# Recognition of a TonB C-terminal domain by a nanobody

The target is a TonB C-terminal domain-containing protein from unclassified Elusimicrobiota, possibly represented here by a single domain. Its site combines β-strands with neighbouring loops.

Target sequence: MGNRRILKRVSPVSPDWVATRSLDLTVTVRFQVLPDGRVKPGAVIQKTSGFPDIDTRAIKALSQWRFQPVEAKAGAAEVWGRVTFRFTS

Starting binder, a 126-residue nanobody: QVQLVESGGGLVQAGGSLRLSCAASGRTSRLLSMGWFRQAPGKEREIVGAIGLLDGSRYYADSVRGRVTISRDYAQNTVYLQMNSLKPEDTAVYYCAASPWELVDGYYSADSYDYWGQGTQVTVSS

Predicted starting complex, target first:
């Protein structure tokens, strides 16, 4: 993952109740990127926000990210990335 | 909308030190990462260092490792770049950048940052 450029980034949509309740939530997701630049299905919640809806929104946003394509090489497709998203008012 | 304003640039002799500041304003509560980049004439913008705003983790590019330190002041929403033992090769426009997410596996390219300052010139004379 290290030097691959990010071609498309999507922020999670924060639900209104996060702001209404004055919450400050984070969720950390582990993921892999396919050689064609798509996020591989099966991303894993490493640190939950404590709310399944928030965690799902983070995975949904991450699934829409696009990375610079690379030639497929042994070992490269198994590198895991990690991203933290923050939901606040 | 996040606004970033760099300051502290200037002319310094080789071997000297400078401290750059980056003041963040606006909707800064969503930020998770800040970084310093530089661009010398005719070169691409390159990372100098970055800080994770949740855990305070820091990254420094090899070209500056051991000579720079990133620190922050939470009360003033300000991040600093202390540069020591400056060399003529450090001459560049220095940019502050910020992102609402943090990638911890080495995604320190300019494409990882959404918000940018206007830059501050650092010139190191021989």
């Amino acid at each position: 993952m290290g030097n691959r450029r990010i071609l498309k980034r999507v922020s999670p949509v924060s639900p209104d109740w996060v702001a209404t309740r004055s919450l400050d939530l984070t969720v950390t997701v582990r993921f892999q990127v396919l050689p064609d630049g798509r996020v591989k299905p099966g991303a894993v919640i490493q640190k939950t926000s404590g709310f399944p809806d928030i965690d799902t929104r983070a995975i949904k946003a991450l699934s829409q990210w696009r990375f610079q394509p690379v030639e497929a090489k042994a070992g490269a497709a198994e590198v895991w990335g990690r991203v933290t998203f923050r939901f606040t008012s | 909308q996040v606004q970033l304003v760099e300051s502290g640039g200037g002319l310094v002799q080789a071997g000297g030190s400078l401290r750059l500041s980056c003041a963040a304003s606006g909707r800064t509560s969503r930020l998770l990462s800040m970084g310093w980049f530089r661009q010398a004439p005719g070169k691409e913008r390159e990372i100098v260092g970055a800080i994770g705003l949740l855990d305070g983790s820091r990254y420094y590019a090899d070209s500056v490792r051991g000579r720079v330190t990133i620190s922050r002041d939470y009360a003033q929403n300000t991040v600093y770049l202390q540069m020591n033992s400056l060399k003529p090769e450090d001459t560049a426009v220095y940019y502050c950048a910020a992102s609402p997410w943090e990638l911890v596996d080495g995604y320190y390219s300019a494409d990882s940052y959404d918000y940018w300052g206007q830059g501050t010139q650092v010139t190191v004379s021989s």

Numbering is sequential along each chain and follows no antibody scheme. Initially, the binder's CDR1 meets target residues T84 to R86, CDR2 touches T26, and CDR3 reaches across F31, W65, R82 and the target's N-terminal segment. All structures and outcomes below are computed predictions, untested by experiment.

## Round 1: V104W and D114W

Following V104W and D114W, predicted binding is essentially unchanged. Binder W104 keeps the backbone hydrogen bond with target R82 and adds contact with M1, F31 and G81. Binder W114 rests against target R9 but forfeits the salt bridge. Gains and losses may cancel, and the starting design remains the current lead.

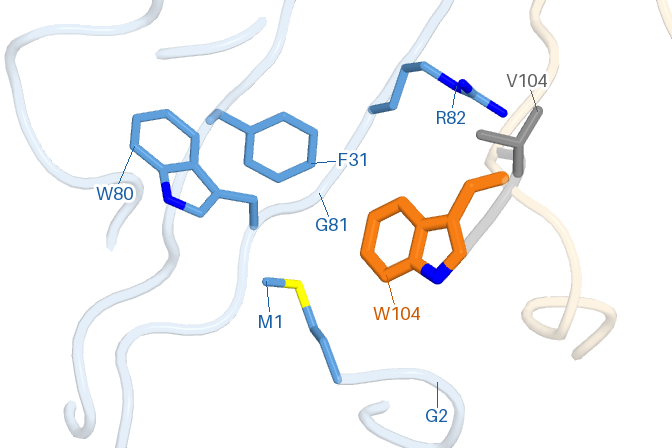
V104W beside target M1, F31, G81 and R82, with the old side chain gray, the new one orange and target residues blue. Throughout, dashed lines are the polar contacts of just the one model drawn; the discussion ignores those that don't recur across predictions.

## Round 2: V104T

For the V104T variant, predicted affinity improves. Threonine preserves valine's branched shape and backbone pairing with target R82, while adding hydrogen bonds to that arginine's backbone and side chain. Binder D105 also gains a salt bridge with target R30. A small polar group apparently suits this strand, and the variant becomes the current lead.

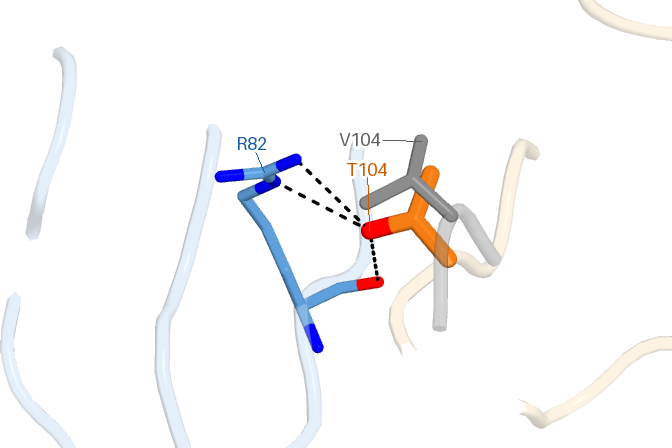
V104T beside target R82.

## Round 3: Y107F, S109T and S112A

This triple variant is predicted to bind better than the current lead. Binder F107 retains tyrosine's contacts with target F31, V33, F67 and G81, adding R4 and a backbone hydrogen bond to N3. Binder G106 now pairs with the backbone of target R4, while positions 109 and 112 keep their partners. Shedding the tyrosine hydroxyl may suit the nonpolar surroundings, although that effect is not isolated. All three replacements carry forward.

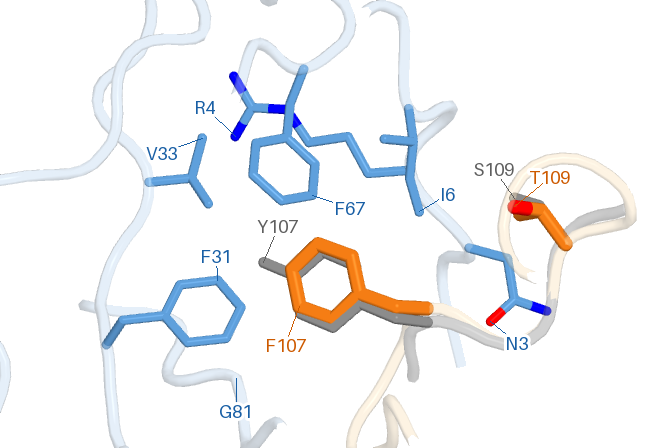
Y107F and S109T among target N3, R4, F31, V33 and F67.

## Round 4: E102D

Following E102D, modelled binding is about the same. Either acid pairs with target T84 through the backbone, which probably explains why shortening the side chain matters little. The current lead keeps E102.

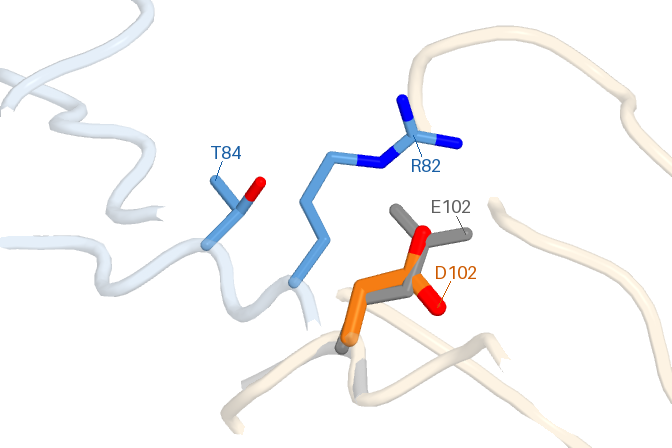
E102D near target R82 and T84.

## Round 5: R30S

For the binder's R30S variant, computed affinity holds steady. Serine gives up arginine's contact with target T88 and only grazes R86, while CDR3 loses hydrogen bonds to target N3 and R4. These interactions seem dispensable, but the replacement is not adopted.

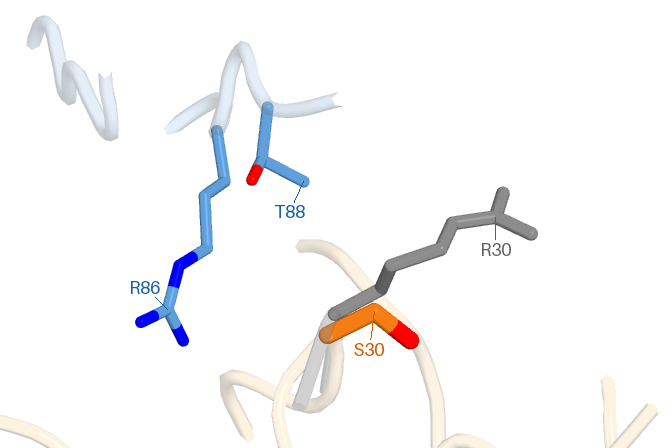
R30S near target R86 and T88.

## Round 6: L31W

The L31W variant is expected to bind about as well as the current lead, which stays. Leucine and tryptophan both hydrogen-bond to target R86 through their backbone, and the larger ring finds no target partner.

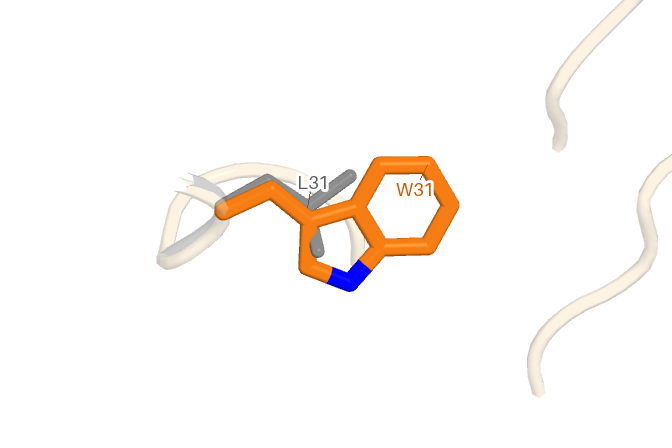
L31W, with no target residue close enough to draw.

## Round 7: L31F and L54I

Following L31F and L54I, predicted binding is impaired. Binder F31 retains the backbone bond to target R86, and binder position 54 exchanges a marginal contact with target T26 for one with R86. The contacts do not explain the decline. Both replacements are dropped.

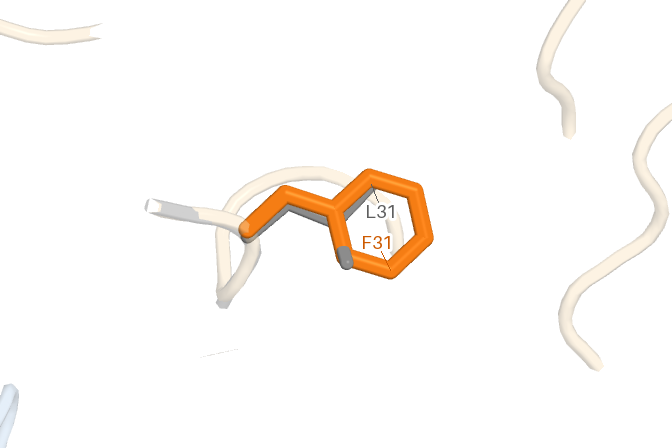
L31F, with no target residue within drawing range.

## Round 8: L54E, F107V and T109N

For this variant, predicted affinity declines sharply. Binder V107 still touches target R4 but loses F31, V33, F67 and G81. Binder position 109 shifts from target N3 to R5, and binder E54 remains peripheral. Removing the ring from its hydrophobic seat is a plausible cause, though the other replacements may contribute. None is kept.

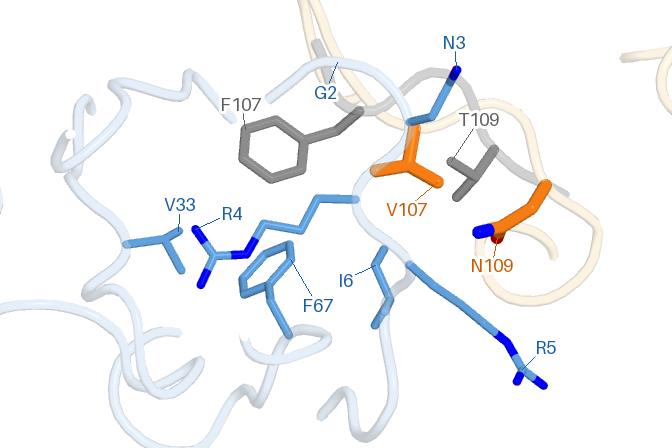
F107V and T109N among target N3, R4, R5, V33 and F67.

## Round 9: L103N

The L103N variant is modelled as a worse binder than the current lead. Leucine nestles among target I6, F31, W65 and V83, whereas asparagine makes only glancing contacts. A polar amide is probably costly to bury in this patch, and L103 stays.

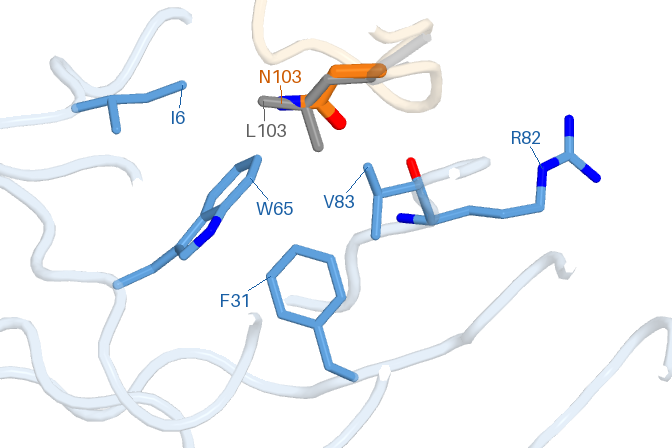
L103N facing target I6, F31, W65 and V83.

## Round 10: T109S

Following T109S, computed binding is essentially unchanged. Serine keeps contact with target N3 and hydrogen-bonds to the R4 backbone, while binder G106 and F107 lose their bonds to that segment. This reversion suggests that the gain in round 3 owes more to Y107F or S112A. The current lead retains T109.

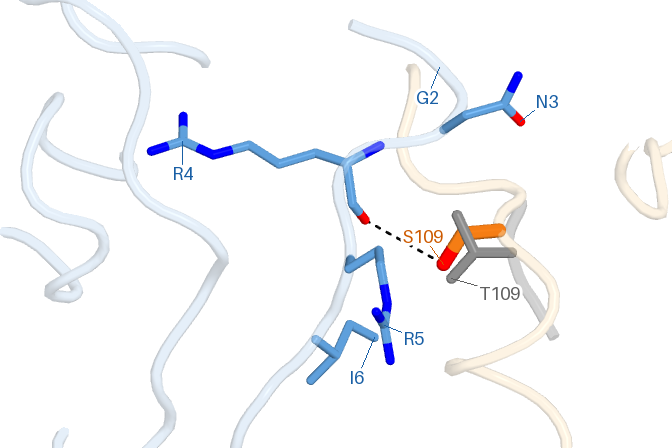
T109S alongside target G2 to I6.

## Round 11: L32Y, D111V and D114E

For this variant, predicted affinity falls steeply, and the binder cannot be placed reliably on the target. In the current lead, L32 lies against target T84 and R86, while D111 and D114 form salt bridges with target R5 and R9, respectively. Lost charge pairing or crowding by tyrosine could be responsible, but the effects cannot be separated. All three replacements are discarded.

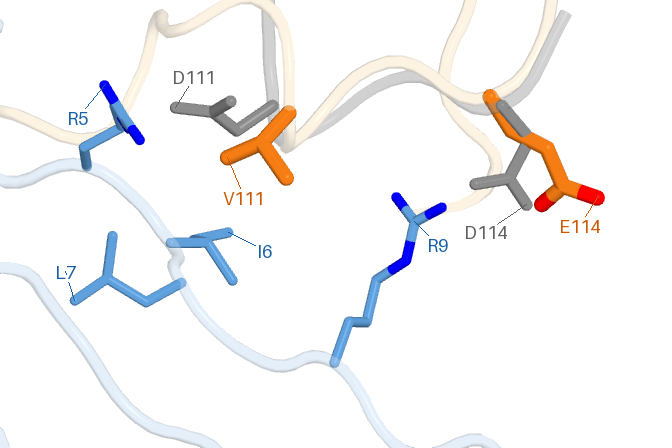
D111V and D114E with target R5, I6, L7 and R9.

## Round 12: W101L

The W101L variant is predicted to bind far better and becomes the current lead. Leucine keeps contact with target R9 and W65 and exchanges F85 for V83. Binder D105, F107 and T109 gain contact with target R82, W80 and I6, respectively, although hydrogen bonds to target N3 and R4 disappear. The smaller side chain may let the whole loop settle more closely.

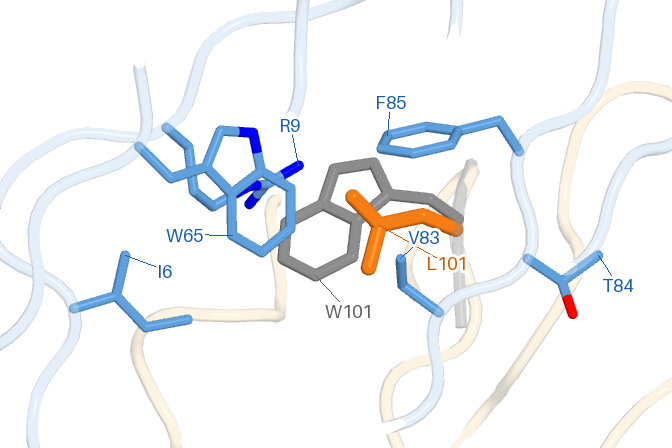
W101L among target R9, W65, V83 and F85.

## Round 13: D105W

Following D105W, modelled binding weakens. Aspartate forms salt bridges with target R30 and R82, whereas tryptophan retains only the contact with G81. Extra bulk seems a poor substitute for negative charge beside these arginines, and D105 stays.

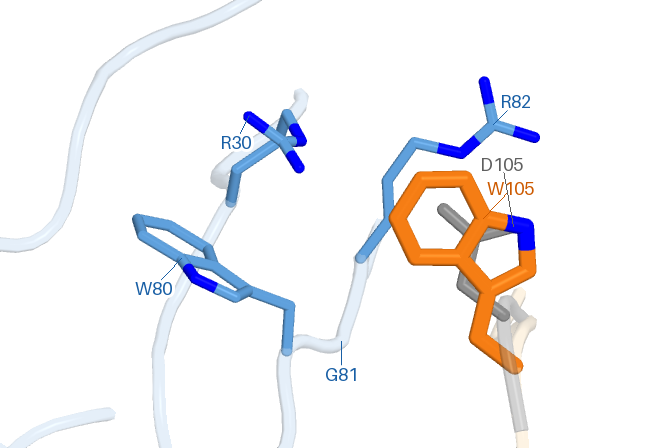
D105W near target R30, G81 and R82.

## Round 14: L103I

For the L103I variant, computed affinity declines. Both isomers touch target F31, W65 and V83, but binder D105, F107 and A112 lose interactions with target G81, W80 and R9, respectively. Branching nearer the backbone may disturb how the loop sits. Leucine is retained.

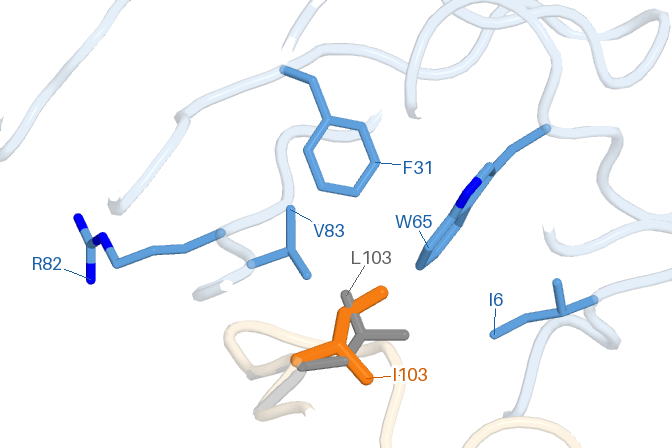
L103I facing target F31, W65 and V83.

## Round 15: P100A and L101G

This variant is predicted to bind far worse than the current lead. Binder position 100 remains marginal, while G101 loses leucine's contacts with target R9, W65 and V83 and pairs with the R86 backbone. Binder E102 leaves target T84 for R9 and S11. Losing both a rigid proline and a hydrophobic anchor may let the loop slip. Neither replacement is kept.

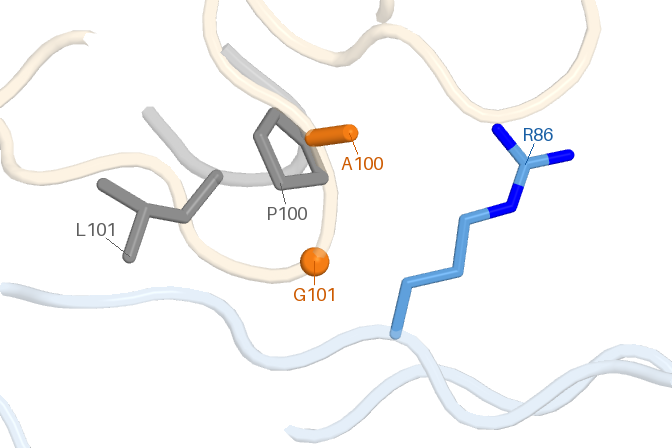
P100A and L101G near target R86, with the old binder laid onto the new pose.

## Round 16: R58T and L101I

Following R58T and L101I, predicted binding improves. Binder I101 holds target R9, W65 and V83 and also reaches F85, while neither residue at binder position 58 has a steady target partner. Fuller hydrophobic contact is the likelier explanation, though R58T may contribute. Both enter the current lead.

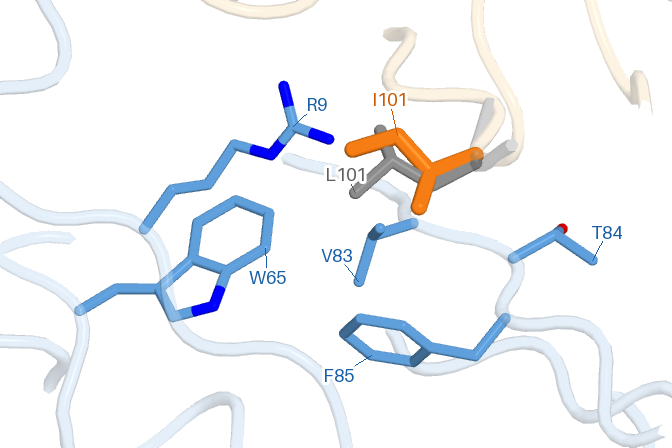
L101I among target R9, W65, V83 and F85.

## Round 17: S29H

For the S29H variant, predicted affinity holds steady. Histidine preserves the backbone hydrogen bond to target R86 and adds a bond to the S89 backbone. At the chain's end, competition from water may make this worth little. The current lead keeps S29.

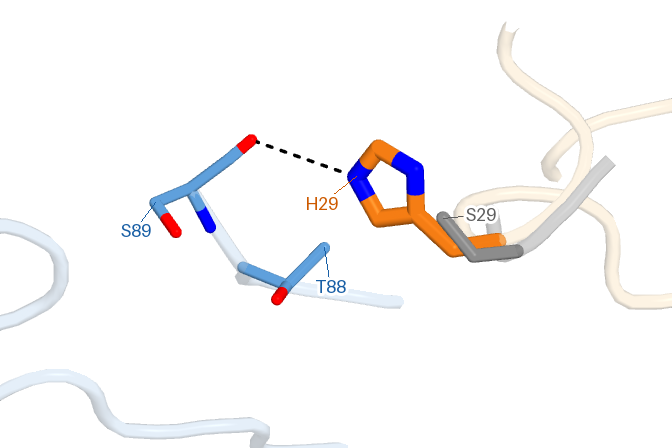
S29H near target T88 and S89.

## What the target favors

The best design comes from round 16. It carries R58T, W101I, V104T, Y107F, S109T and S112A, has a confidently modelled interface, and is predicted to bind far better than the starting nanobody.

Final sequence: QVQLVESGGGLVQAGGSLRLSCAASGRTSRLLSMGWFRQAPGKEREIVGAIGLLDGSTYYADSVRGRVTISRDYAQNTVYLQMNSLKPEDTAVYYCAASPIELTDGFYTADAYDYWGQGTQVTVSS

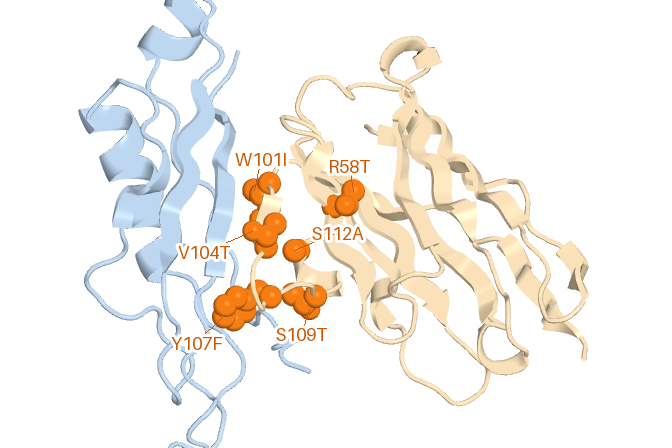
The final complex, with the target pale blue, the binder pale orange and side chains that differ from the start as orange spheres.

The predictions favor a CDR3 whose hydrophobic side chains are matched in shape to the target. Binder position 101 prefers leucine or isoleucine to tryptophan, and position 103 prefers leucine against target F31, W65 and V83. Phenylalanine appears to suit position 107, although that evidence comes from combined replacements.

Around this core, the models favor threonine at binder position 104, backbone pairing from 102 and 104 to target T84 and R82, and aspartate at 105 beside target R30 and R82. Binder D111 and D114 also meet arginines, though neither is shown to be individually essential. Larger side chains at CDR1 positions 29 and 31 bring no predicted gain. The changes to avoid are a polar or β-branched residue at 103, bulk in place of charge at 105, and probably side chains too small to fill the spaces at 101 and 107.